The binder, a nanobody, covered a patch of strands and adjoining loops on a protein from bacterial biphenyl 2,3-dioxygenase. That surface combined several acidic side chains with a phenylalanine, an isoleucine and a glycine-rich loop. All structures and outcomes here were computed, so each verdict came from a modelled interface and none from an assay.

Target sequence: MSEFIKVATLDEIPLNARKLIEVEGFEIALFNLDGEIYAIENICTHDGGPLGEGTIVNGHEVECPRHGARFDIRTGAALCLPAFEPTNSYAVRVEGQDVLMESPV

Starting nanobody: QVQLQESGGGLVQPGGSLRLSCAASGTTVDGNALGWYRQAPGKERELVASIIGYDRIKYAESVEGRFTISRDNVKNTLYLQMNSLKPEDTAMYYCRDYIKRSWGQGTQVTVSS

Modelled complex:
């Protein structure tokens, strides 16, 4: 069911970097965590804050810049208050230099 | 259980106006991440407008200046005010709750002379 679409090239997301993209009207943050690319929606579930602009902590968590809710980048799981709903996460595949993501629609 | 019920579509002449409503239950519109999408026959569903929290508002280029997204927290309802409608705006319009990952069933907008 899920269709994979090209969303970036690998060199656009160096180690420990992120790239904010828009896919079919969804704002997505792509993260390179030690060579693995992950995708989560750029939405803190507490208040709609721009989660993808947050600080990476503990190697795999992102802290929303507004009120400090932390999310697991690999799964979208909310890890502390004030957020308790997960943010959406999307499957990613790397094929050669192409970063492919499951369609969010 | 989240439910999004769109209404307010209909047949309208070019240049006319419509206001779409998305009544929400099982979720709150206040401070939420919500959007309007549309799908014309033979086309992919596309973003029309989104409102994420209170300060992240986005419009598709094709509707900017003509459409306005807003919410009424008392009625728990999301709105899309559609002015200066064009035949190209003809589509089924859907409400989206980004956090709850829910779609409404849609309301048809037809712009025809």
């Amino acid at each position: 069911m899920s269709e994979f679409i090209k969303v970036a090239t690998l060199d656009e997301i160096p180690l420990n970097a992120r790239k904010l993209i828009e896919v079919e009207g969804f704002e997505i943050a792509l993260f390179n965590l030690d060579g693995e690319i992950y995708a989560i929606e750029n939405i803190c579930t507490h208040d709609g804050g721009p989660l993808g602009e947050g600080t990476i902590v503990n190697g795999h968590e992102v802290e929303c810049p507004r009120h400090g809710a932390r999310f697991d980048i690999r799964t979208g799981a909310a890890l502390c208050l004030p957020a308790f709903e997960p943010t959406n996460s999307y499957a990613v595949r790397v094929e050669g230099q192409d970063v492919l993501m499951e369609s969010p629609v | 259980q989240v439910q999004l019920q769109e209404s307010g579509g209909g047949l309208v002449q070019p240049g006319g106006s419509l206001r779409l409503s998305c009544a929400a239950s099982g979720t709150t519109v206040d401070g939420n991440a919500l959007g309007w999408y549309r799908q014309a026959p033979g086309k992919e569903r596309e973003l029309v407008a989104s409102i994420i929290g209170y300060d992240r508002i986005k419009y598709a280029e094709s509707v900017e200046g003509r459409f306005t997204i807003s919410r009424d927290n008392v009625k728990n309802t999301l709105y899309l005010q559609m002015n200066s409608l064009k035949p190209e705006d003809t589509a089924m319009y859907y409400c989206r709750d980004y956090i709850k990952r829910s779609w409404g069933q849609g309301t048809q907008v037809t712009v025809s002379s």

Residues were numbered sequentially along each chain, without an antibody numbering scheme. The starting design served as the first lead.

G53A added a methyl group to the binder's CDR2, where Gly53 only grazed target Asp47 and Gly48. Predicted affinity for the variant went down. The model could not place it reliably, which suggested that this position needed glycine's small size or backbone freedom.

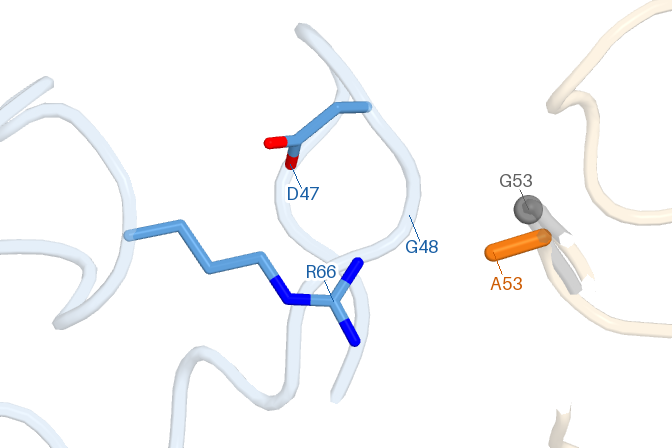
G53A near target Asp47, Gly48 and Arg66, with the old side chain in gray, the new one in orange and target residues in blue. Each close-up shows one of several predicted models, with close polar atoms joined by dashes; a bond that most other predictions lack is treated as absent in the text.

R56H changed CDR2 Arg56, which formed a salt bridge with target Glu27, hydrogen bonded to the backbone of Asn42, Gly48 and Gly49, and rested against Pro50. When placed in the current lead, it shifted predicted binding very unfavorably. No dependable pose emerged. Histidine, shorter and mostly neutral, probably could not span the acid and the backbone groups as arginine had.

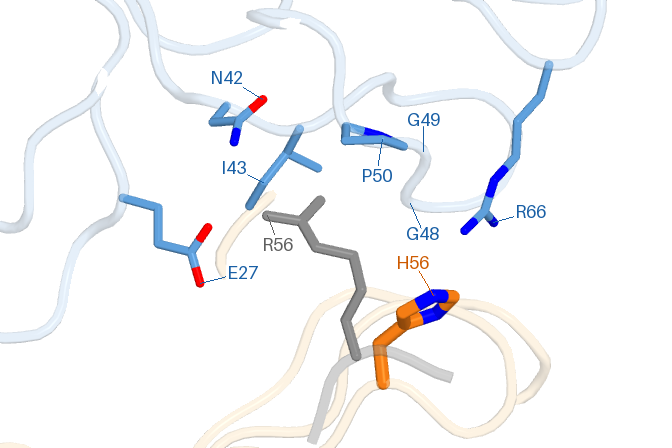
R56H laid onto the earlier design's pose, near target Glu27, Asn42, Gly48, Gly49 and Pro50.

K58F put an aromatic ring in place of CDR2 Lys58, which paired with target Glu22 and Glu27. Modelled affinity stood far below that of the current lead. The binding geometry became uncertain, plausibly because a hydrophobic ring gave these carboxylates no compensating charge.

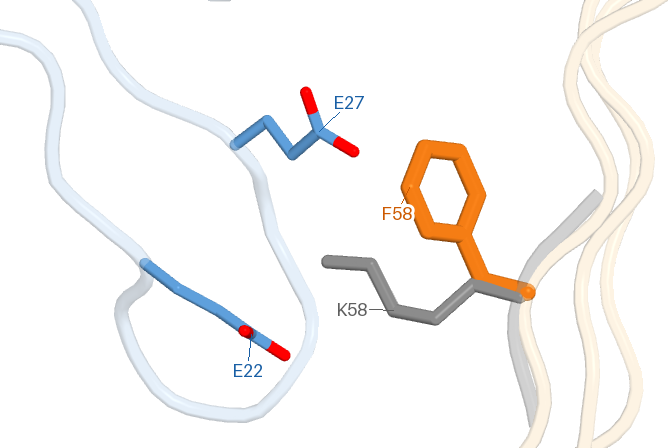
K58F laid onto the earlier design's pose, beside target Glu22 and Glu27.

R56Q was tried at the binder arginine linking target Glu27 to the backbone around Gly48. Binding dropped sharply, per model, and the variant had no trustworthy placement. Glutamine could still donate hydrogen bonds, so the loss pointed to a need for arginine's charge, reach or both.

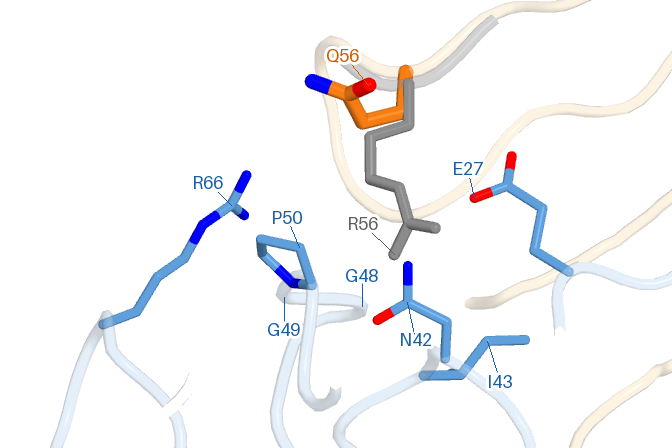
R56Q laid onto the earlier design's pose, near target Glu27, Asn42, Gly48, Gly49 and Pro50.

I52R introduced a positive charge at CDR2 Ile52, which lay against target Ile43 and Gly48. Compared with the current lead, the variant was predicted to bind tighter. Arg52 kept the Ile43 contact, packed against Glu27 and formed a salt bridge with it, and hydrogen bonded to the Gly25 backbone. Elsewhere, binder Tyr37 gained a hydrogen bond to the target Glu24 backbone, and binder Ile99 traded target Glu85 for Ile43. Arginine likely suited the spot because its stem could pack while its tip met the acid. I52R was carried forward.

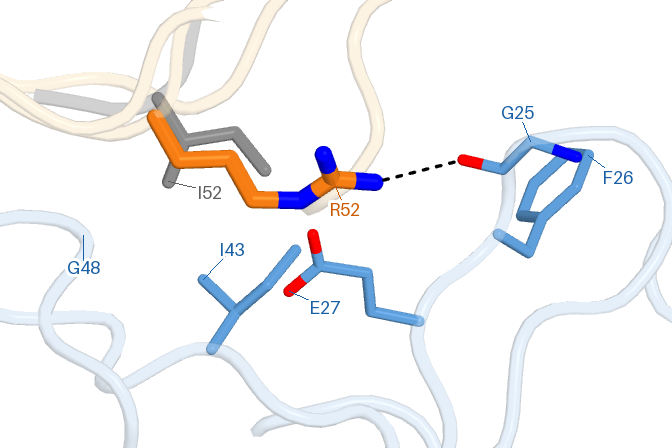
I52R among target Gly25, Phe26, Glu27, Ile43 and Gly48.

R56P placed a rigid ring where binder Arg56 engaged target Glu27 and the glycine-rich loop. It was flagged as probably far looser than the current lead in the model. Pro56 held no stable contact with the target, and the nanobody shifted, losing the Ala33 contact with target Ile43 and the backbone hydrogen bonds from Tyr37 and Arg52. New contacts, including a salt bridge from binder Arg96 to target Glu41, evidently did not compensate. Arg56 appeared to anchor the whole pose.

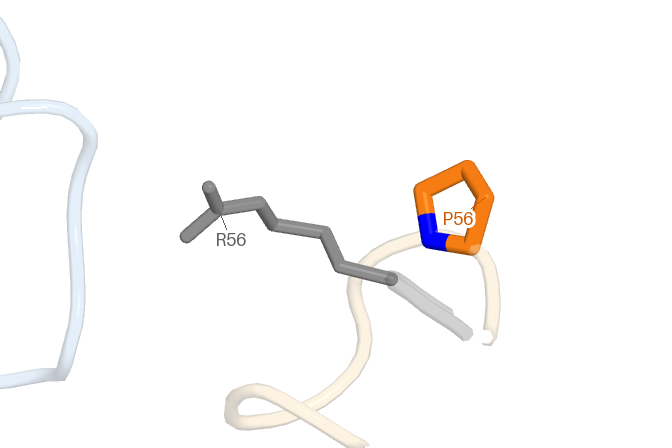
R56P with the old binder laid onto the new pose, where no target residue is close enough to be drawn.

G53L put a branched side chain at binder Gly53, which brushed target Asp47 and Gly48. Predicted affinity went far down, and no convincing complex was found. Leucine's larger penalty, set beside alanine's on the earlier lead, was consistent with there being little room here.

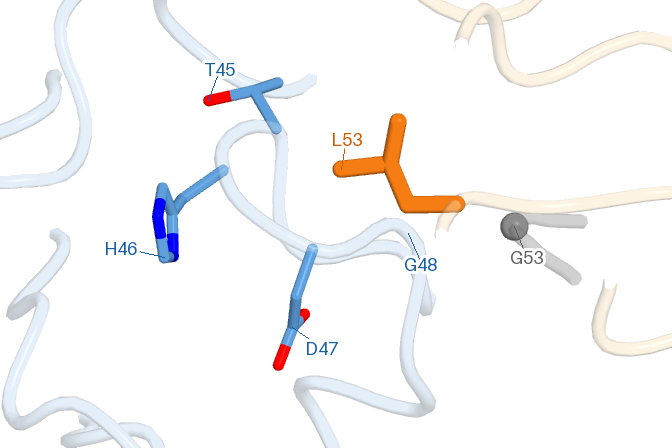
G53L near target Thr45, His46, Asp47 and Gly48.

D55S removed the charge from CDR2 Asp55, the salt bridge partner of target Arg66. In the current lead, this replacement moved computed binding strongly in the unfavorable direction. The pose was left in doubt. Serine's short, neutral side chain presumably could not stand in for the ion pair.

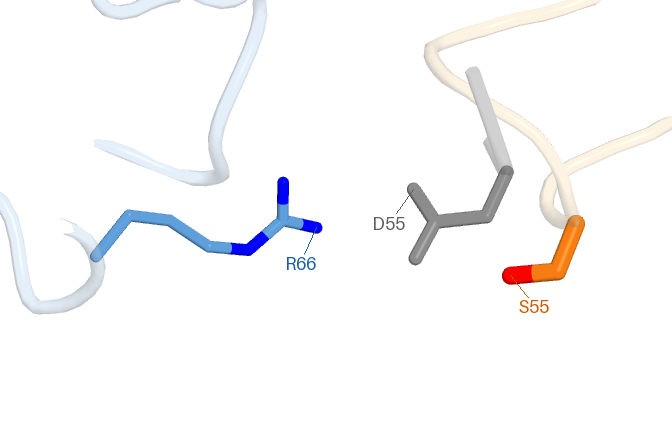
D55S beside target Arg66.

R56H was tried again, now with Arg52 present, removing the binder arginine that joined target Glu27 to the Asn42, Gly48 and Gly49 backbone. Expected affinity stood far below that of the current lead, again without a reliable pose. Another arginine on Glu27 did not rescue it, hinting that the backbone bonds of Arg56 mattered alongside its charge.

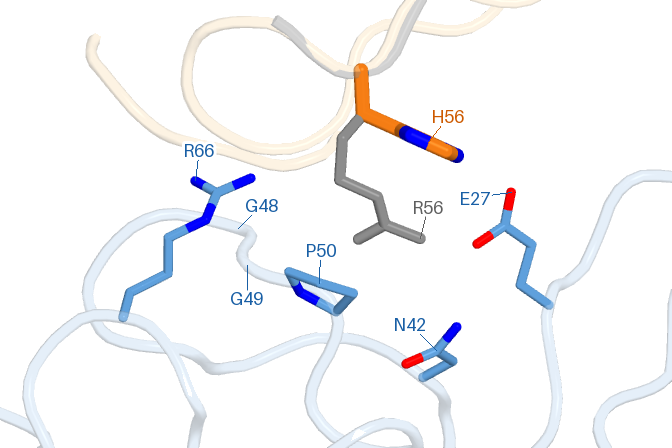
R56H laid onto the earlier design's pose, near target Glu27, Asn42, Gly48, Gly49 and Pro50.

Y98W enlarged CDR3 Tyr98, which packed against target Phe26 and Ile43 and made a backbone hydrogen bond to Asn88. Binding fell steeply, per model. The variant could not be positioned with confidence; the broader indole may have fitted poorly into the space that tyrosine occupied.

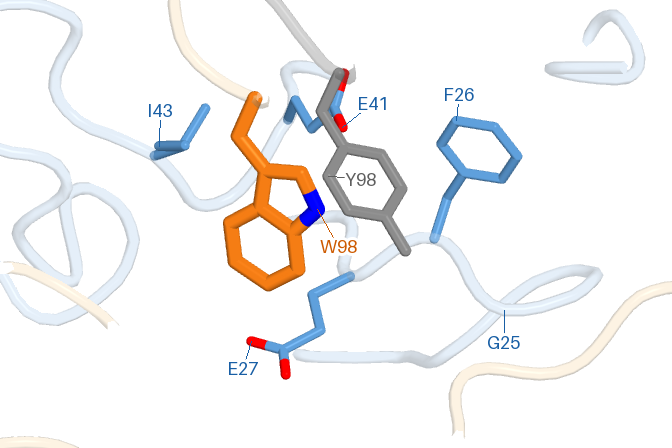
Y98W among target Gly25, Phe26, Glu27, Glu41 and Ile43.

R52Y exchanged the binder arginine that contacted target Gly25, Glu27 and Ile43 for an aromatic residue. Against the current lead, the variant was predicted to bind more weakly. Tyr52 still packed against Glu27 and Ile43 and hydrogen bonded to Glu41 and the Glu27 backbone, but the salt bridge and the Gly25 bond were gone, and binder Tyr98 left Ile43. Since arginine outperformed both isoleucine and tyrosine, positive charge seemed the useful feature.

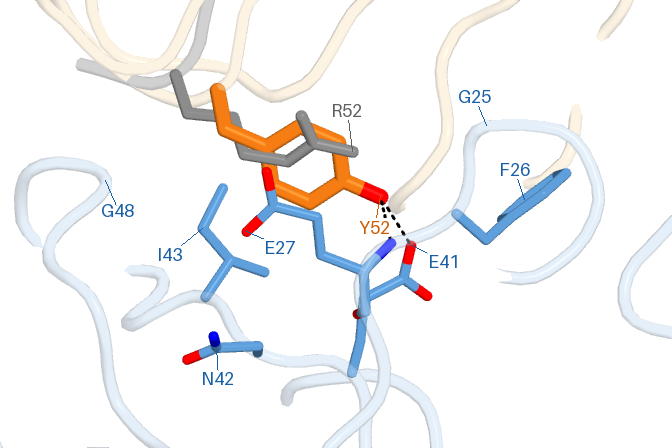
R52Y among target Gly25, Glu27, Glu41 and Ile43.

A33D placed a carboxylate at CDR1 Ala33, which sat against target Ile43. The model flagged it as probably much looser than the current lead and settled on no clear pose. Burying a charge against isoleucine, on an already acidic surface, was the likely cost.

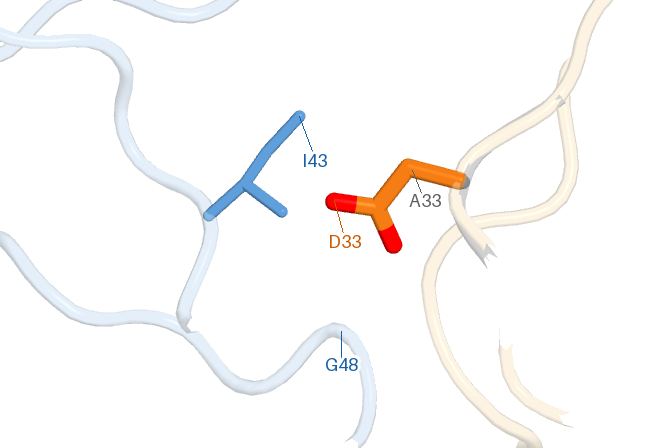
A33D laid onto the earlier design's pose, near target Ile43 and Gly48.

R56V substituted a short hydrophobic residue for the binder arginine spanning target Glu27 and the loop backbone. Predicted affinity went down heavily, with no credible docked arrangement. Like histidine, glutamine and proline, valine lacked the long, charged side chain that this site apparently required.

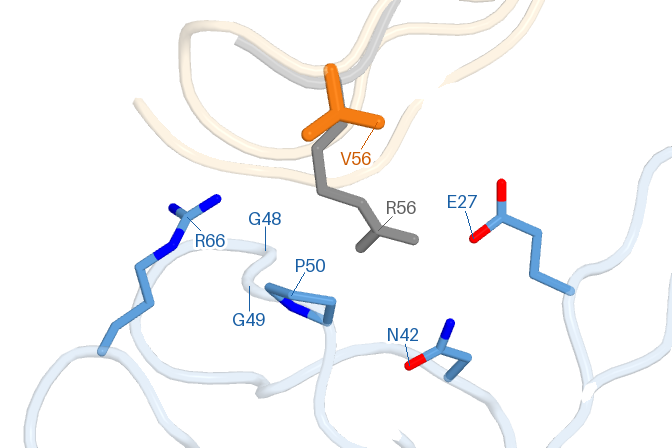
R56V laid onto the earlier design's pose, near target Glu27, Asn42, Gly48, Gly49 and Pro50.

R96L changed CDR3 Arg96, which packed against target Phe26 and had no salt bridge in the lead's pose. Placed in the current lead, it shifted predicted binding very favorably. Leu96 kept the Phe26 contact. Binder Arg101 gained packing and a backbone hydrogen bond at target Pro104, while binder Tyr98 lost Ile43. Leucine probably offered the ring a nonpolar partner without burying an unpaired charge. R96L was carried forward alongside I52R.

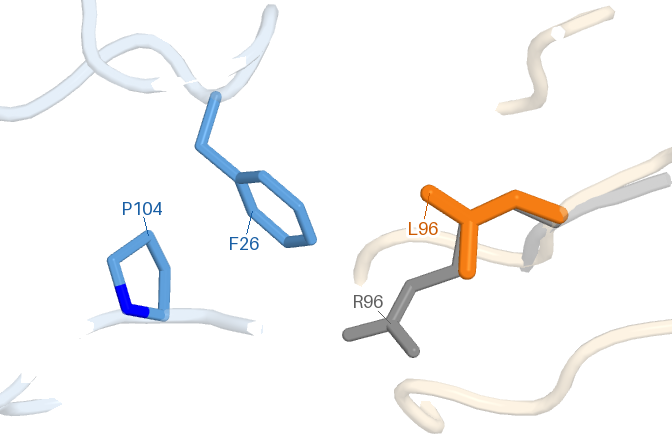
R96L with target Phe26 and Pro104.

K100H altered CDR3 Lys100, which formed a salt bridge with target Glu85. Modelled affinity stood about level with that of the current lead. His100 hydrogen bonded to Glu85 instead, and binder Tyr98 regained target Ile43 and bonded to the Gly25 backbone. Either the salt bridge contributed little or these contacts offset its loss. Lys100 was retained.

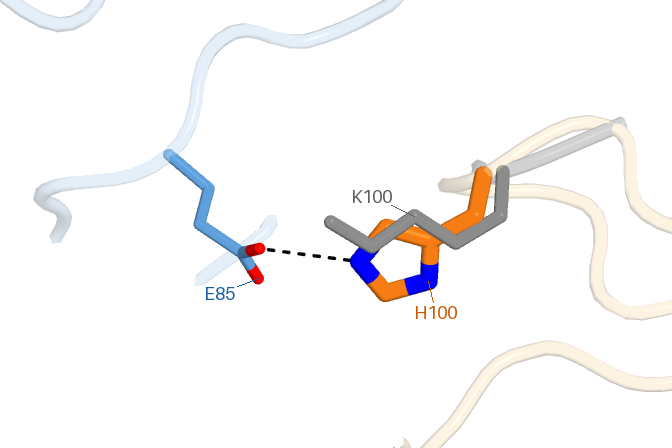
K100H beside target Glu85.

I99L moved the side-chain branch of CDR3 Ile99, which packed against target Ile43 and Thr45 and made a backbone hydrogen bond to Asn88. Binding rose, per model. Leu99 kept the same partners, and binder Lys100 lost its salt bridge to target Glu85. The contacts did not explain the gain, though leucine's shape may have fitted better. This variant became the current lead.

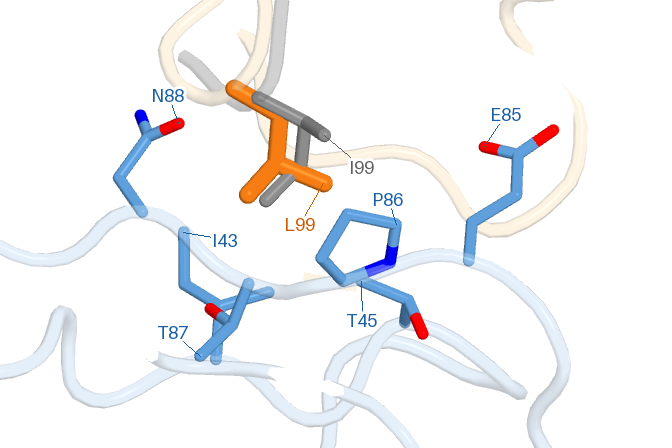
I99L near target Ile43, Thr45, Glu85 and Asn88.

The best design overall was I52R/R96L/I99L, which had a confidently modelled interface and was predicted to bind far better than the start.

Final nanobody: QVQLQESGGGLVQPGGSLRLSCAASGTTVDGNALGWYRQAPGKERELVASIRGYDRIKYAESVEGRFTISRDNVKNTLYLQMNSLKPEDTAMYYCLDYLKRSWGQGTQVTVSS

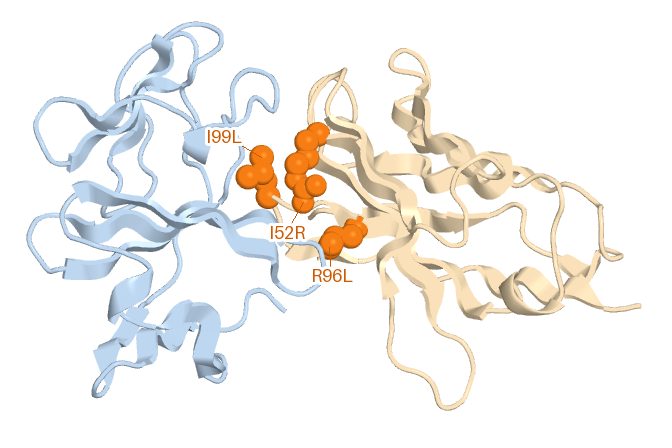
The whole final complex, with the target in pale blue, the binder in pale orange and the side chains that differ from the start as orange spheres.

The predictions favored a binder whose CDR2 matched the target's charges: Arg52, Arg56 and Lys58 around target Glu27, with Lys58 also reaching Glu22, and Asp55 opposite target Arg66. Arg56, which also held the backbone of the glycine-rich loop, tolerated none of the replacements tried. On the target's nonpolar patch, the model preferred binder Leu96 and Tyr98 against Phe26, a small uncharged Ala33 against Ile43, and Leu99 against Ile43 and Thr45. The salt bridge from binder Lys100 to target Glu85 appeared dispensable. The changes to avoid, by these predictions, were removing the CDR2 charges, adding a side chain at binder position 53, enlarging Tyr98 to tryptophan, and placing an unpaired charge against target Phe26 or Ile43.